Client: The target is a bacterial DUF1844 domain-containing protein: MSQTTENKNQKLFMYLVGTFQSSAWIALGKMKNPMTKKVEKNINQASFYIDLLDMIEVKMKGNLSEYEEQLLINTVSELKMSFMDEKDKMGNNIVQKNDDNNDLISQTNENLSYDKTGEE

The starting binder is a nanobody: QVQLVESGGGLVQAGGSLRLSCAASGFIDSIEFWRWYRQAPGKEREWVAAINVSGGSTYYADSVKGRFTISRDNAKNTVYLQMNSLKPEDTAVYYCNVDVRPDPYDWDMYWGQGTQVTVSA

Here is the predicted structure of the unmutated complex.
Amino acid sequence: MSQTTENKNQKLFMYLVGTFQSSAWIALGKMKNPMTKKVEKNINQASFYIDLLDMIEVKMKGNLSEYEEQLLINTVSELKMSFMDEKDKMGNNIVQKNDDNNDLISQTNENLSYDKTGEE
Amino acid sequence: QVQLVESGGGLVQAGGSLRLSCAASGFIDSIEFWRWYRQAPGKEREWVAAINVSGGSTYYADSVKGRFTISRDNAKNTVYLQMNSLKPEDTAVYYCNVDVRPDPYDWDMYWGQGTQVTVSA
Repeated sequence: MSQTTENKNQKLFMYLVGTFQSSAWIALGKMKNPMTKKVEKNINQASFYIDLLDMIEVKMKGNLSEYEEQLLINTVSELKMSFMDEKDKMGNNIVQKNDDNNDLISQTNENLSYDKTGEE
Repeated sequence: QVQLVESGGGLVQAGGSLRLSCAASGFIDSIEFWRWYRQAPGKEREWVAAINVSGGSTYYADSVKGRFTISRDNAKNTVYLQMNSLKPEDTAVYYCNVDVRPDPYDWDMYWGQGTQVTVSA
């Protein structure tokens, strides 16, 4: 009985993590957006989905199985690495300025991303 | 502003062992996770292991489970990666990494410069 409920909840947990993971990969430009059929990047949106996965780890600490926790940490570790790589590439790419949100864009498009490369 | 210094890399024969160290200095109070990544020649960097500062839980990539052990010495702000039963496939530059959250709405990562591990057949 409790095993059957536990199996259901594990599948739902894997679906939840997978949904946020896919959304993060799409926002990182690593997967095609199924609604627009295009590969597009939105670094702030990627950061948001990564924050959701971080929050899940914090709020569910002590209530995840070893498998569930391992899956979550693996997922976050790979996403954060890819996020930093994409952030560094944006600092080296052409600036596409638009409007008053340039402050957010300038943080991602400036020389500040050079401090993430480790090159001095 | 966290500085990381790795050490302990080297050349070892397959089946051998090495212990990597990573010492942190600077603004270390907001570190949430320590991680090891590695990058083999011609491949992308990949995650290897992690340790949660809160509670000390450890996590491993499937390729290293049972062979590698991550541990932490809080008094020295140092993390270790004990690597046993090494295989030629473990040859890579190993990078220490921390993620920090000094602000609830922001996070960042800091990287060491890496230490080379070479496992000969």

Where do they meet?

Consultant: On a mostly helical face of the target, with hydrophobic Ile50, Ile73, Met81, Phe83 and Met84, polar Ser77, basic Lys80, and acidic Asp51, Asp54 and Glu57. The nanobody uses all three CDR loops and several framework residues. Numbering runs sequentially along each chain, without an antibody scheme. All structures and binding effects here are predictions, not measurements, and may be mistaken.

Client: Take the start as the parent sequence, to be replaced whenever a mutant does better. What does A50H do in CDR2, where Ala50 grazes target Ile73?

Consultant: Predicted binding is greatly reduced, and the mutant has no reliable pose. A histidine ring may be too bulky for the space.

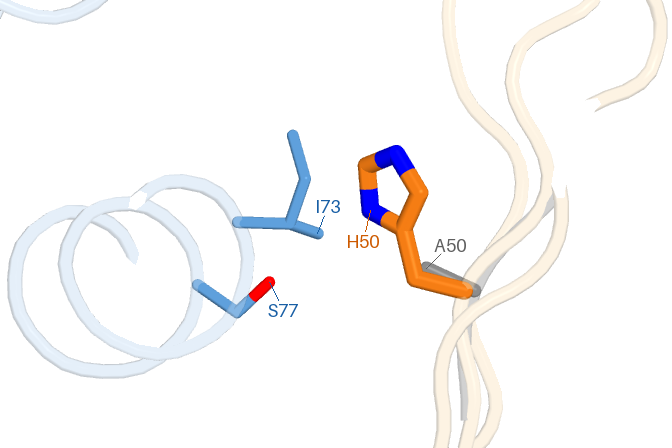
A50H overlaid on the parent pose near target Ile73 and Ser77, with the old side chain gray, the new one orange and target residues blue. The close-ups each come from a single predicted structure, whose polar contacts are dashed; the text follows the consensus of the predictions, so the two can differ.

Client: What about W107Y? In CDR3, Trp107 lies against target Ile50, Lys80, Phe83 and Met84 and hydrogen-bonds to Asp51.

Consultant: Predicted affinity falls sharply. The binder cannot be placed with confidence, perhaps because tyrosine's smaller ring cannot cover the patch that the indole spans.

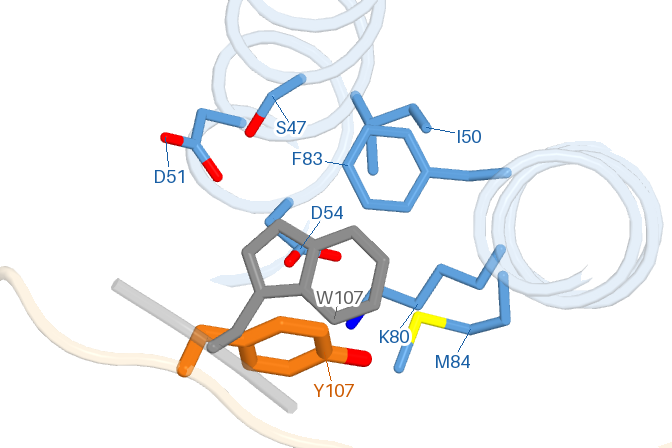
W107Y overlaid near target Ile50, Asp51, Lys80, Phe83 and Met84.

Client: And R35S+Y59W+M109S? Arg35 in CDR1 hydrogen-bonds to target Ser77, Tyr59 in CDR2 contacts target Glu69, Gln70 and Ile73, and Met109 in CDR3 rests on target Lys80 and Met84.

Consultant: The modelled interface deteriorates badly, leaving no dependable pose. Three contact residues change together, so the blame cannot be assigned to any one.

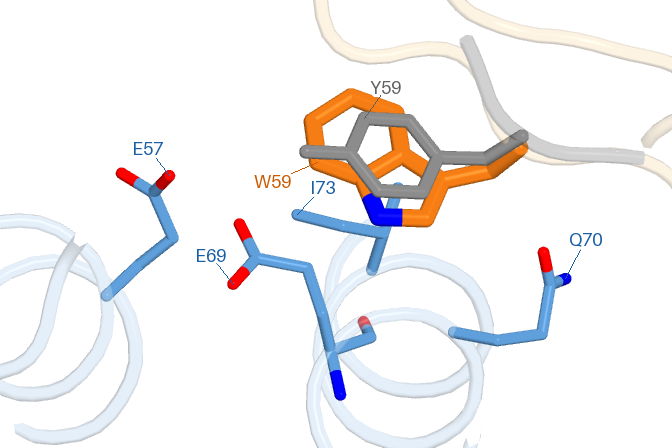
Y59W overlaid near target Glu57, Glu69, Gln70 and Ile73.

Client: How does M109L fare, changing only that methionine over target Lys80 and Met84?

Consultant: Predicted binding is improved, and this mutant becomes the parent sequence. Leucine touches the same two residues, and its less flexible side chain may fit them more snugly. Elsewhere, binder Trp47, Thr58 and Tyr105 gain contacts with target Glu78, Gln70 and Asp51, respectively. Binder Asn52 loses its hydrogen bond to target Glu57, and binder Arg101 its salt bridge to target Asp51, so the cause may not be purely local.

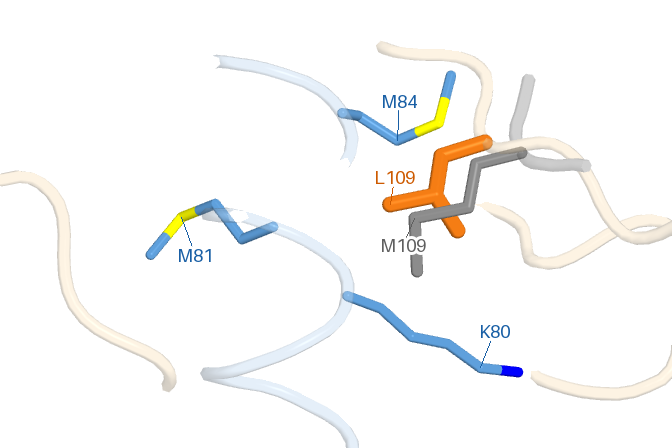
M109L beside target Lys80, Met81 and Met84.

Client: Asp108 in CDR3 only brushes target Met84. What happens with D108Y?

Consultant: Predicted affinity falls steeply. The binder adopts a different pose, with Tyr108 just reaching target Tyr67. The old contact is too slight to explain this, though aspartate might help shape the loop.

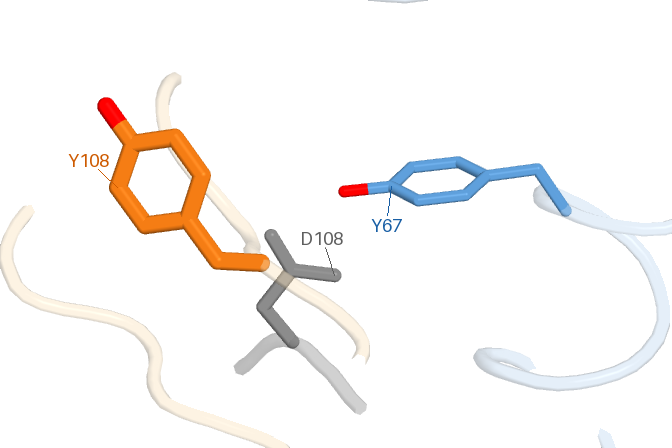
D108Y near target Tyr67, with the parent overlaid on the mutant's pose.

Client: What of D99E, where Asp99 in CDR3 forms a salt bridge with target Lys80?

Consultant: Predicted affinity rises, and the edit joins M109L in the parent sequence. Glu99 keeps the salt bridge and also lies against that lysine. Its extra methylene probably supplies useful reach, enough to outweigh the nearby negative charge of target Asp54.

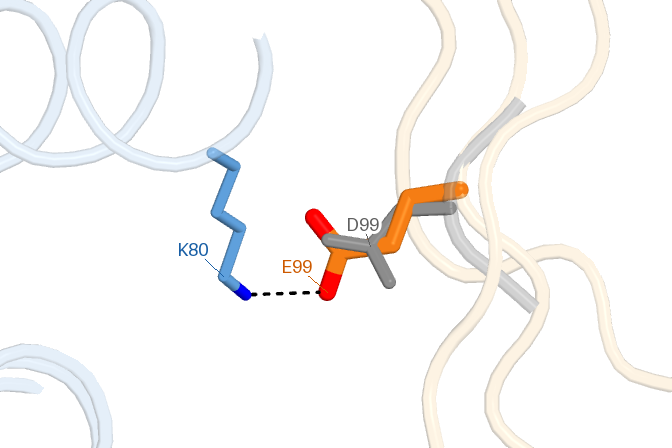
D99E beside target Lys80.

Client: Binder Arg35 both leans on target Ser77 and hydrogen-bonds to it, but sits near the like charge of target Lys80. What does R35V do?

Consultant: Predicted binding is much reduced, with no trustworthy pose. Valine is short and its side chain cannot hydrogen-bond, which likely costs more than any relief from repulsion.

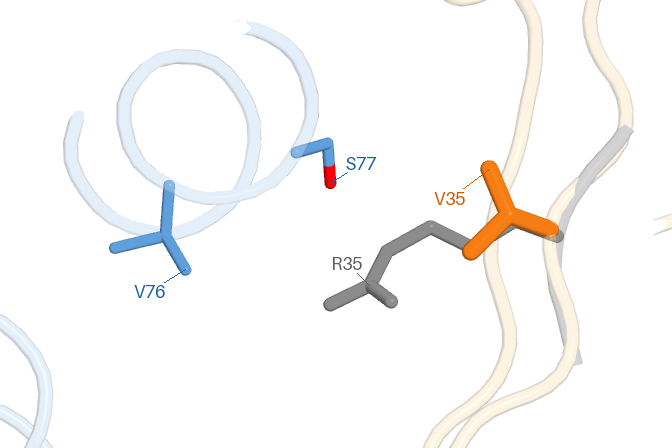
R35V overlaid near target Val76 and Ser77.

Client: And D108Y on the current parent sequence, where binder Asp108 still skims target Met84?

Consultant: Again predicted affinity falls a long way, this time without a reliable pose. Tyrosine seems unsuitable here whichever acid occupies binder position 99.

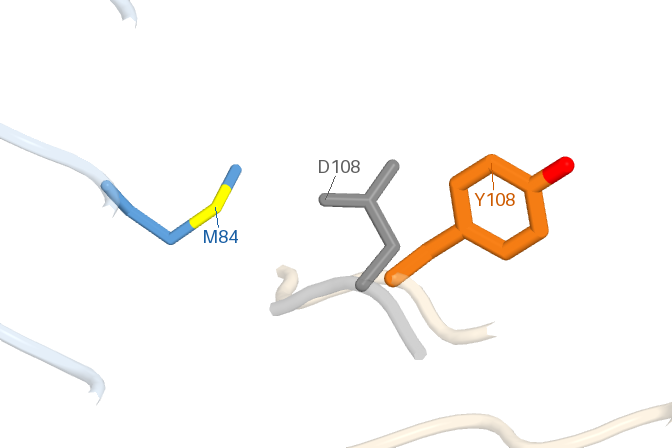
D108Y overlaid near target Met84.

Client: How about Y59I? Binder Tyr59 lies across target Glu69, Gln70 and Ile73.

Consultant: The modelled interface deteriorates severely. The pose shifts, and Ile59 makes no lasting contact with the target. A flat ring with a polar tip probably suits this partly polar surface better than a short, branched chain.

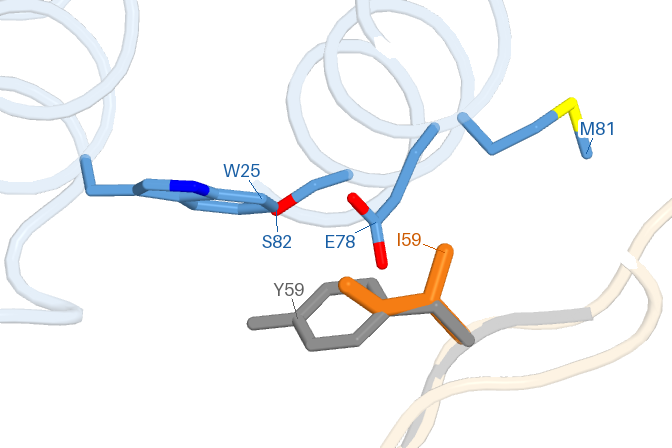
Y59I near target Trp25, Glu78, Met81 and Ser82, with the parent overlaid on the mutant's pose.

Client: What does W107Y do in this background, with binder Trp107 still against target Ile50, Lys80, Phe83 and Met84?

Consultant: Predicted binding is greatly reduced once more, and no convincing pose emerges. The tryptophan in this parent sequence lacks the hydrogen bond to target Asp51, which suggests that its broad surface is what matters.

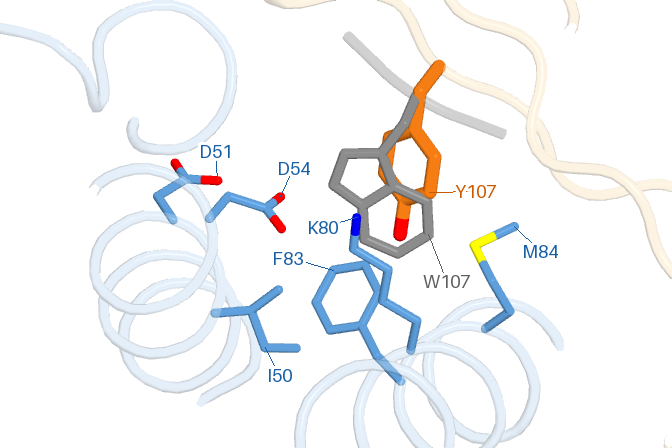
W107Y overlaid among target Ile50, Asp51, Asp54, Lys80, Phe83 and Met84.

Client: And R101G? Arg101 in CDR3 forms a salt bridge with target Asp54, close to target Lys80.

Consultant: Predicted affinity falls heavily. Gly101 has no persistent contact with the target. Losing the charge pair is a likely cause, and glycine may also loosen the loop.

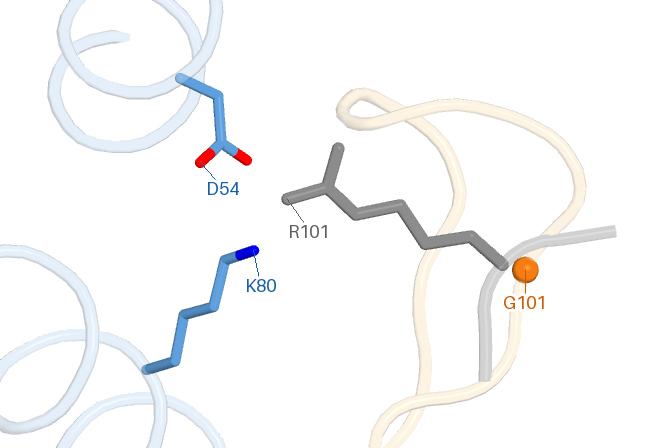
R101G beside target Asp54 and Lys80.

Client: Consider R35K+Y105F+L109F. Binder Arg35 bonds to target Ser77, while in CDR3 Tyr105 rests on target Asp51 and Leu109 on target Lys80 and Met84.

Consultant: The modelled interface deteriorates greatly, and the pose moves. Lys35 keeps the bond to target Ser77, Phe105 lies on target Met55 instead, and Phe109 adds target Met81. These plausible contacts do not explain the loss, and no edit is isolated.

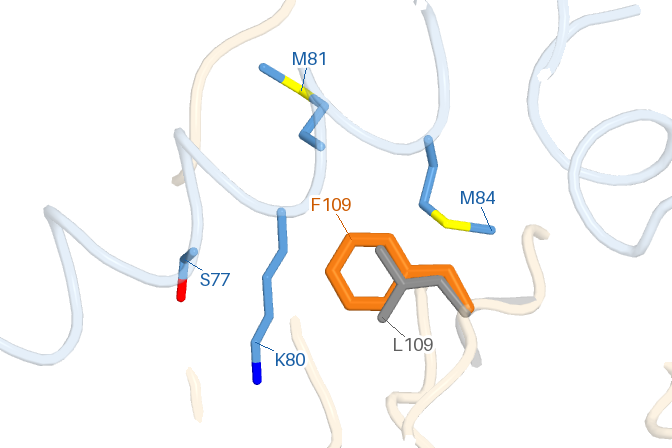
L109F near target Ser77, Lys80, Met81 and Met84, with the parent overlaid on the mutant's pose.

Client: What if that leucine over target Lys80 and Met84 changes alone, as L109N?

Consultant: Predicted binding is sharply reduced. Asn109 still touches target Met84 but loses Lys80, and binder Tyr105 comes off target Asp51. A polar amide is probably a poor partner for methionine and the hydrocarbon stem of lysine.

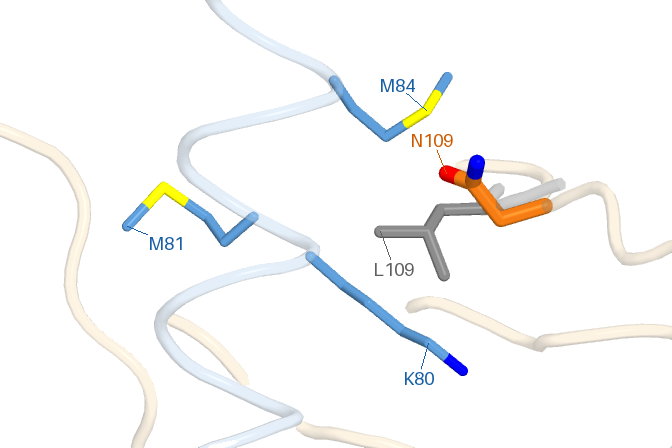
L109N beside target Lys80, Met81 and Met84.

Client: What does Y105G do, given that binder Tyr105 sits against target Asp51?

Consultant: There is a large fall in predicted affinity. Gly105 hardly reaches that aspartate, so lost ring contact, extra loop flexibility or both may be responsible.

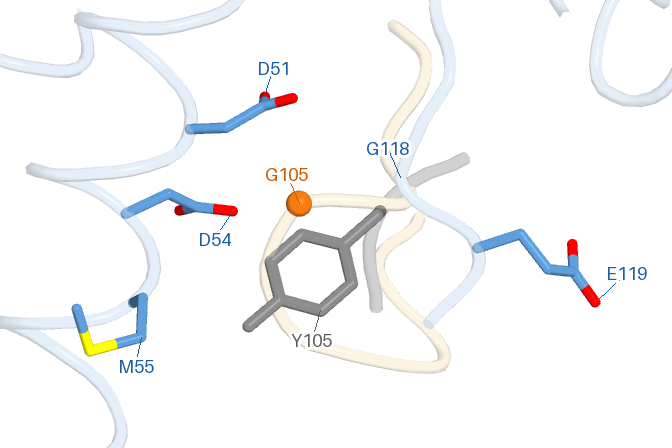
Y105G near target Asp51, Asp54 and Met55.

Client: And Y59K+D108E+L109F? Binder Tyr59 covers target Glu69, Gln70 and Ile73, binder Asp108 grazes target Met84, and binder Leu109 meets target Lys80 and Met84.

Consultant: Predicted binding is strongly reduced, and the binder's placement is uncertain. Removing the Tyr59 ring could contribute, as Y59I suggests, but so could either other edit.

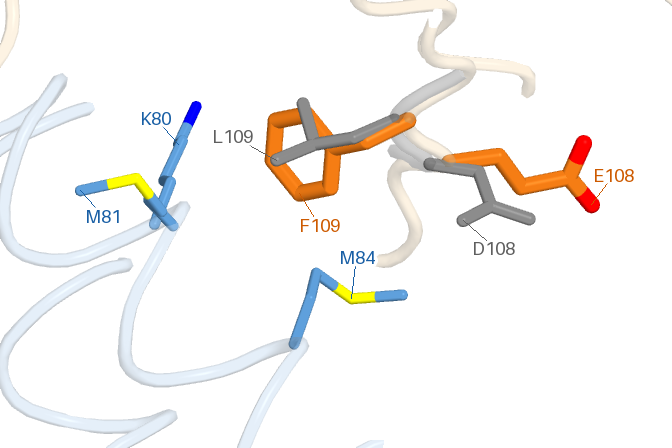
D108E+L109F overlaid near target Lys80, Met81 and Met84.

Client: How does I28T+E99D+L109F fare? Ile28 in CDR1 has no stable target contact, binder Glu99 pairs with target Lys80, and binder Leu109 touches that lysine and target Met84.

Consultant: The modelled interface deteriorates substantially. Thr28 stays out of contact, Phe109 keeps leucine's partners, and Asp99 retains the salt bridge but no longer lies against the lysine. Binder Trp107 gains a hydrogen bond to target Asp51, while binder Trp47 loses its packing against target Glu78. Undoing D99E plausibly hurts. Every mutant carrying L109F also fares poorly, but that edit never appears alone.

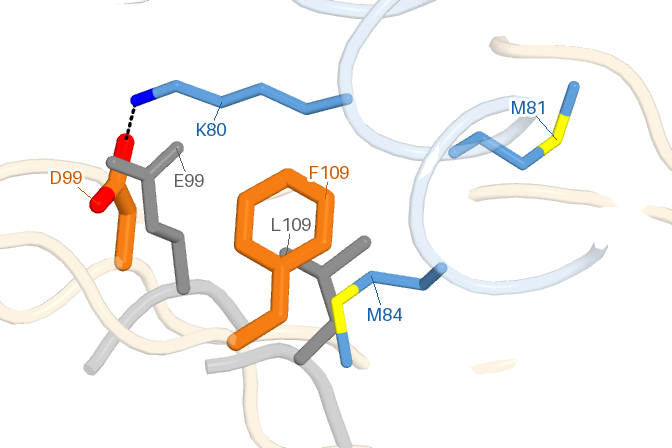
E99D+L109F beside target Lys80, Met81 and Met84.

Client: What about F33Y+D103E+L109M? Phe33 in CDR1 touches target Ile73, Asp103 in CDR3 has no regular target partner, and binder Leu109 sits on target Lys80 and Met84.

Consultant: The modelled interface improves, making this the parent sequence. Tyr33 keeps target Ile73 and adds packing and a hydrogen bond with target Glu57. Glu103 makes no steady contact, and Met109 keeps leucine's partners. Binder Arg101 gains a salt bridge to target Glu57, and binder Arg35 is no longer close to target Lys80. Engaging Glu57 is an appealing explanation, especially as leucine beat methionine earlier, but the three edits cannot be separated.

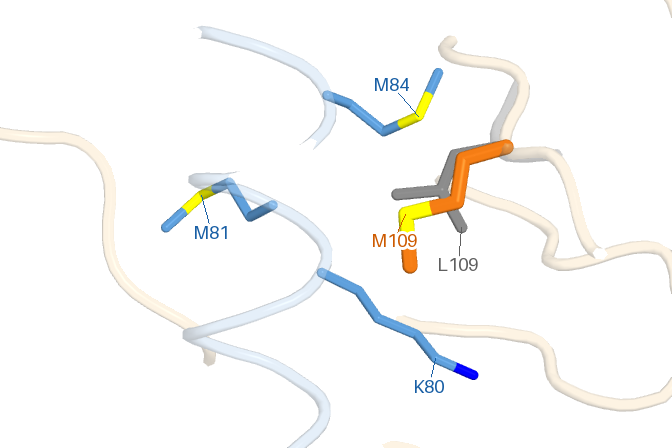
L109M beside target Lys80, Met81 and Met84.

Client: Which design is best overall?

Consultant: That one, with predicted binding greatly improved over the start. It carries F33Y+D99E+D103E, with position 109 back at methionine: QVQLVESGGGLVQAGGSLRLSCAASGFIDSIEYWRWYRQAPGKEREWVAAINVSGGSTYYADSVKGRFTISRDNAKNTVYLQMNSLKPEDTAVYYCNVEVRPEPYDWDMYWGQGTQVTVSA

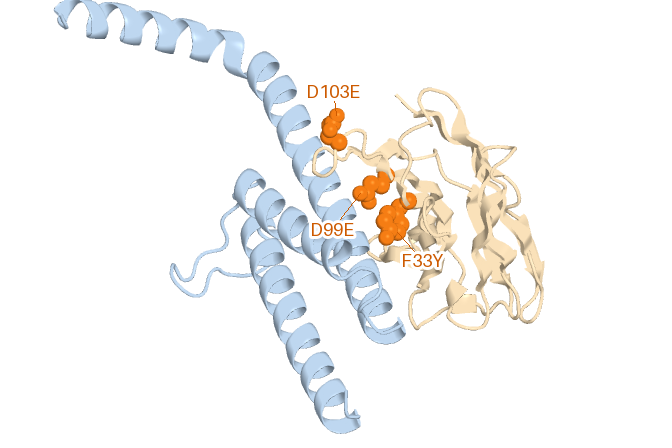
The final complex, with the target pale blue, the binder pale orange and side chains that differ from the start as orange spheres.

Client: So what does this target want from a binder?

Consultant: The predictions favor broad nonpolar cover around target Lys80 and Met84, from tryptophan at binder position 107 and leucine or methionine at 109. They also favor long, complementary charges: glutamate at 99 for target Lys80, and arginine at 101 for target Asp54 and Glu57.

Binder tyrosines at 33, 59 and 105 suit places where the target mixes acidic and nonpolar groups, and binder Arg35 supplies reach and a hydrogen bond to target Ser77. Framework Tyr37, Arg45, Trp47 and Trp111 line the target helix from Asn74 to Met81, though no edit tests them.

The predictions argue against shrinking Trp107, putting small aliphatic residues at binder positions 35 or 59, glycine at 101 or 105, or a short polar residue at 109. They also disfavor histidine at 50 and tyrosine at 108, so a residue that scarcely meets the target is not necessarily free to change.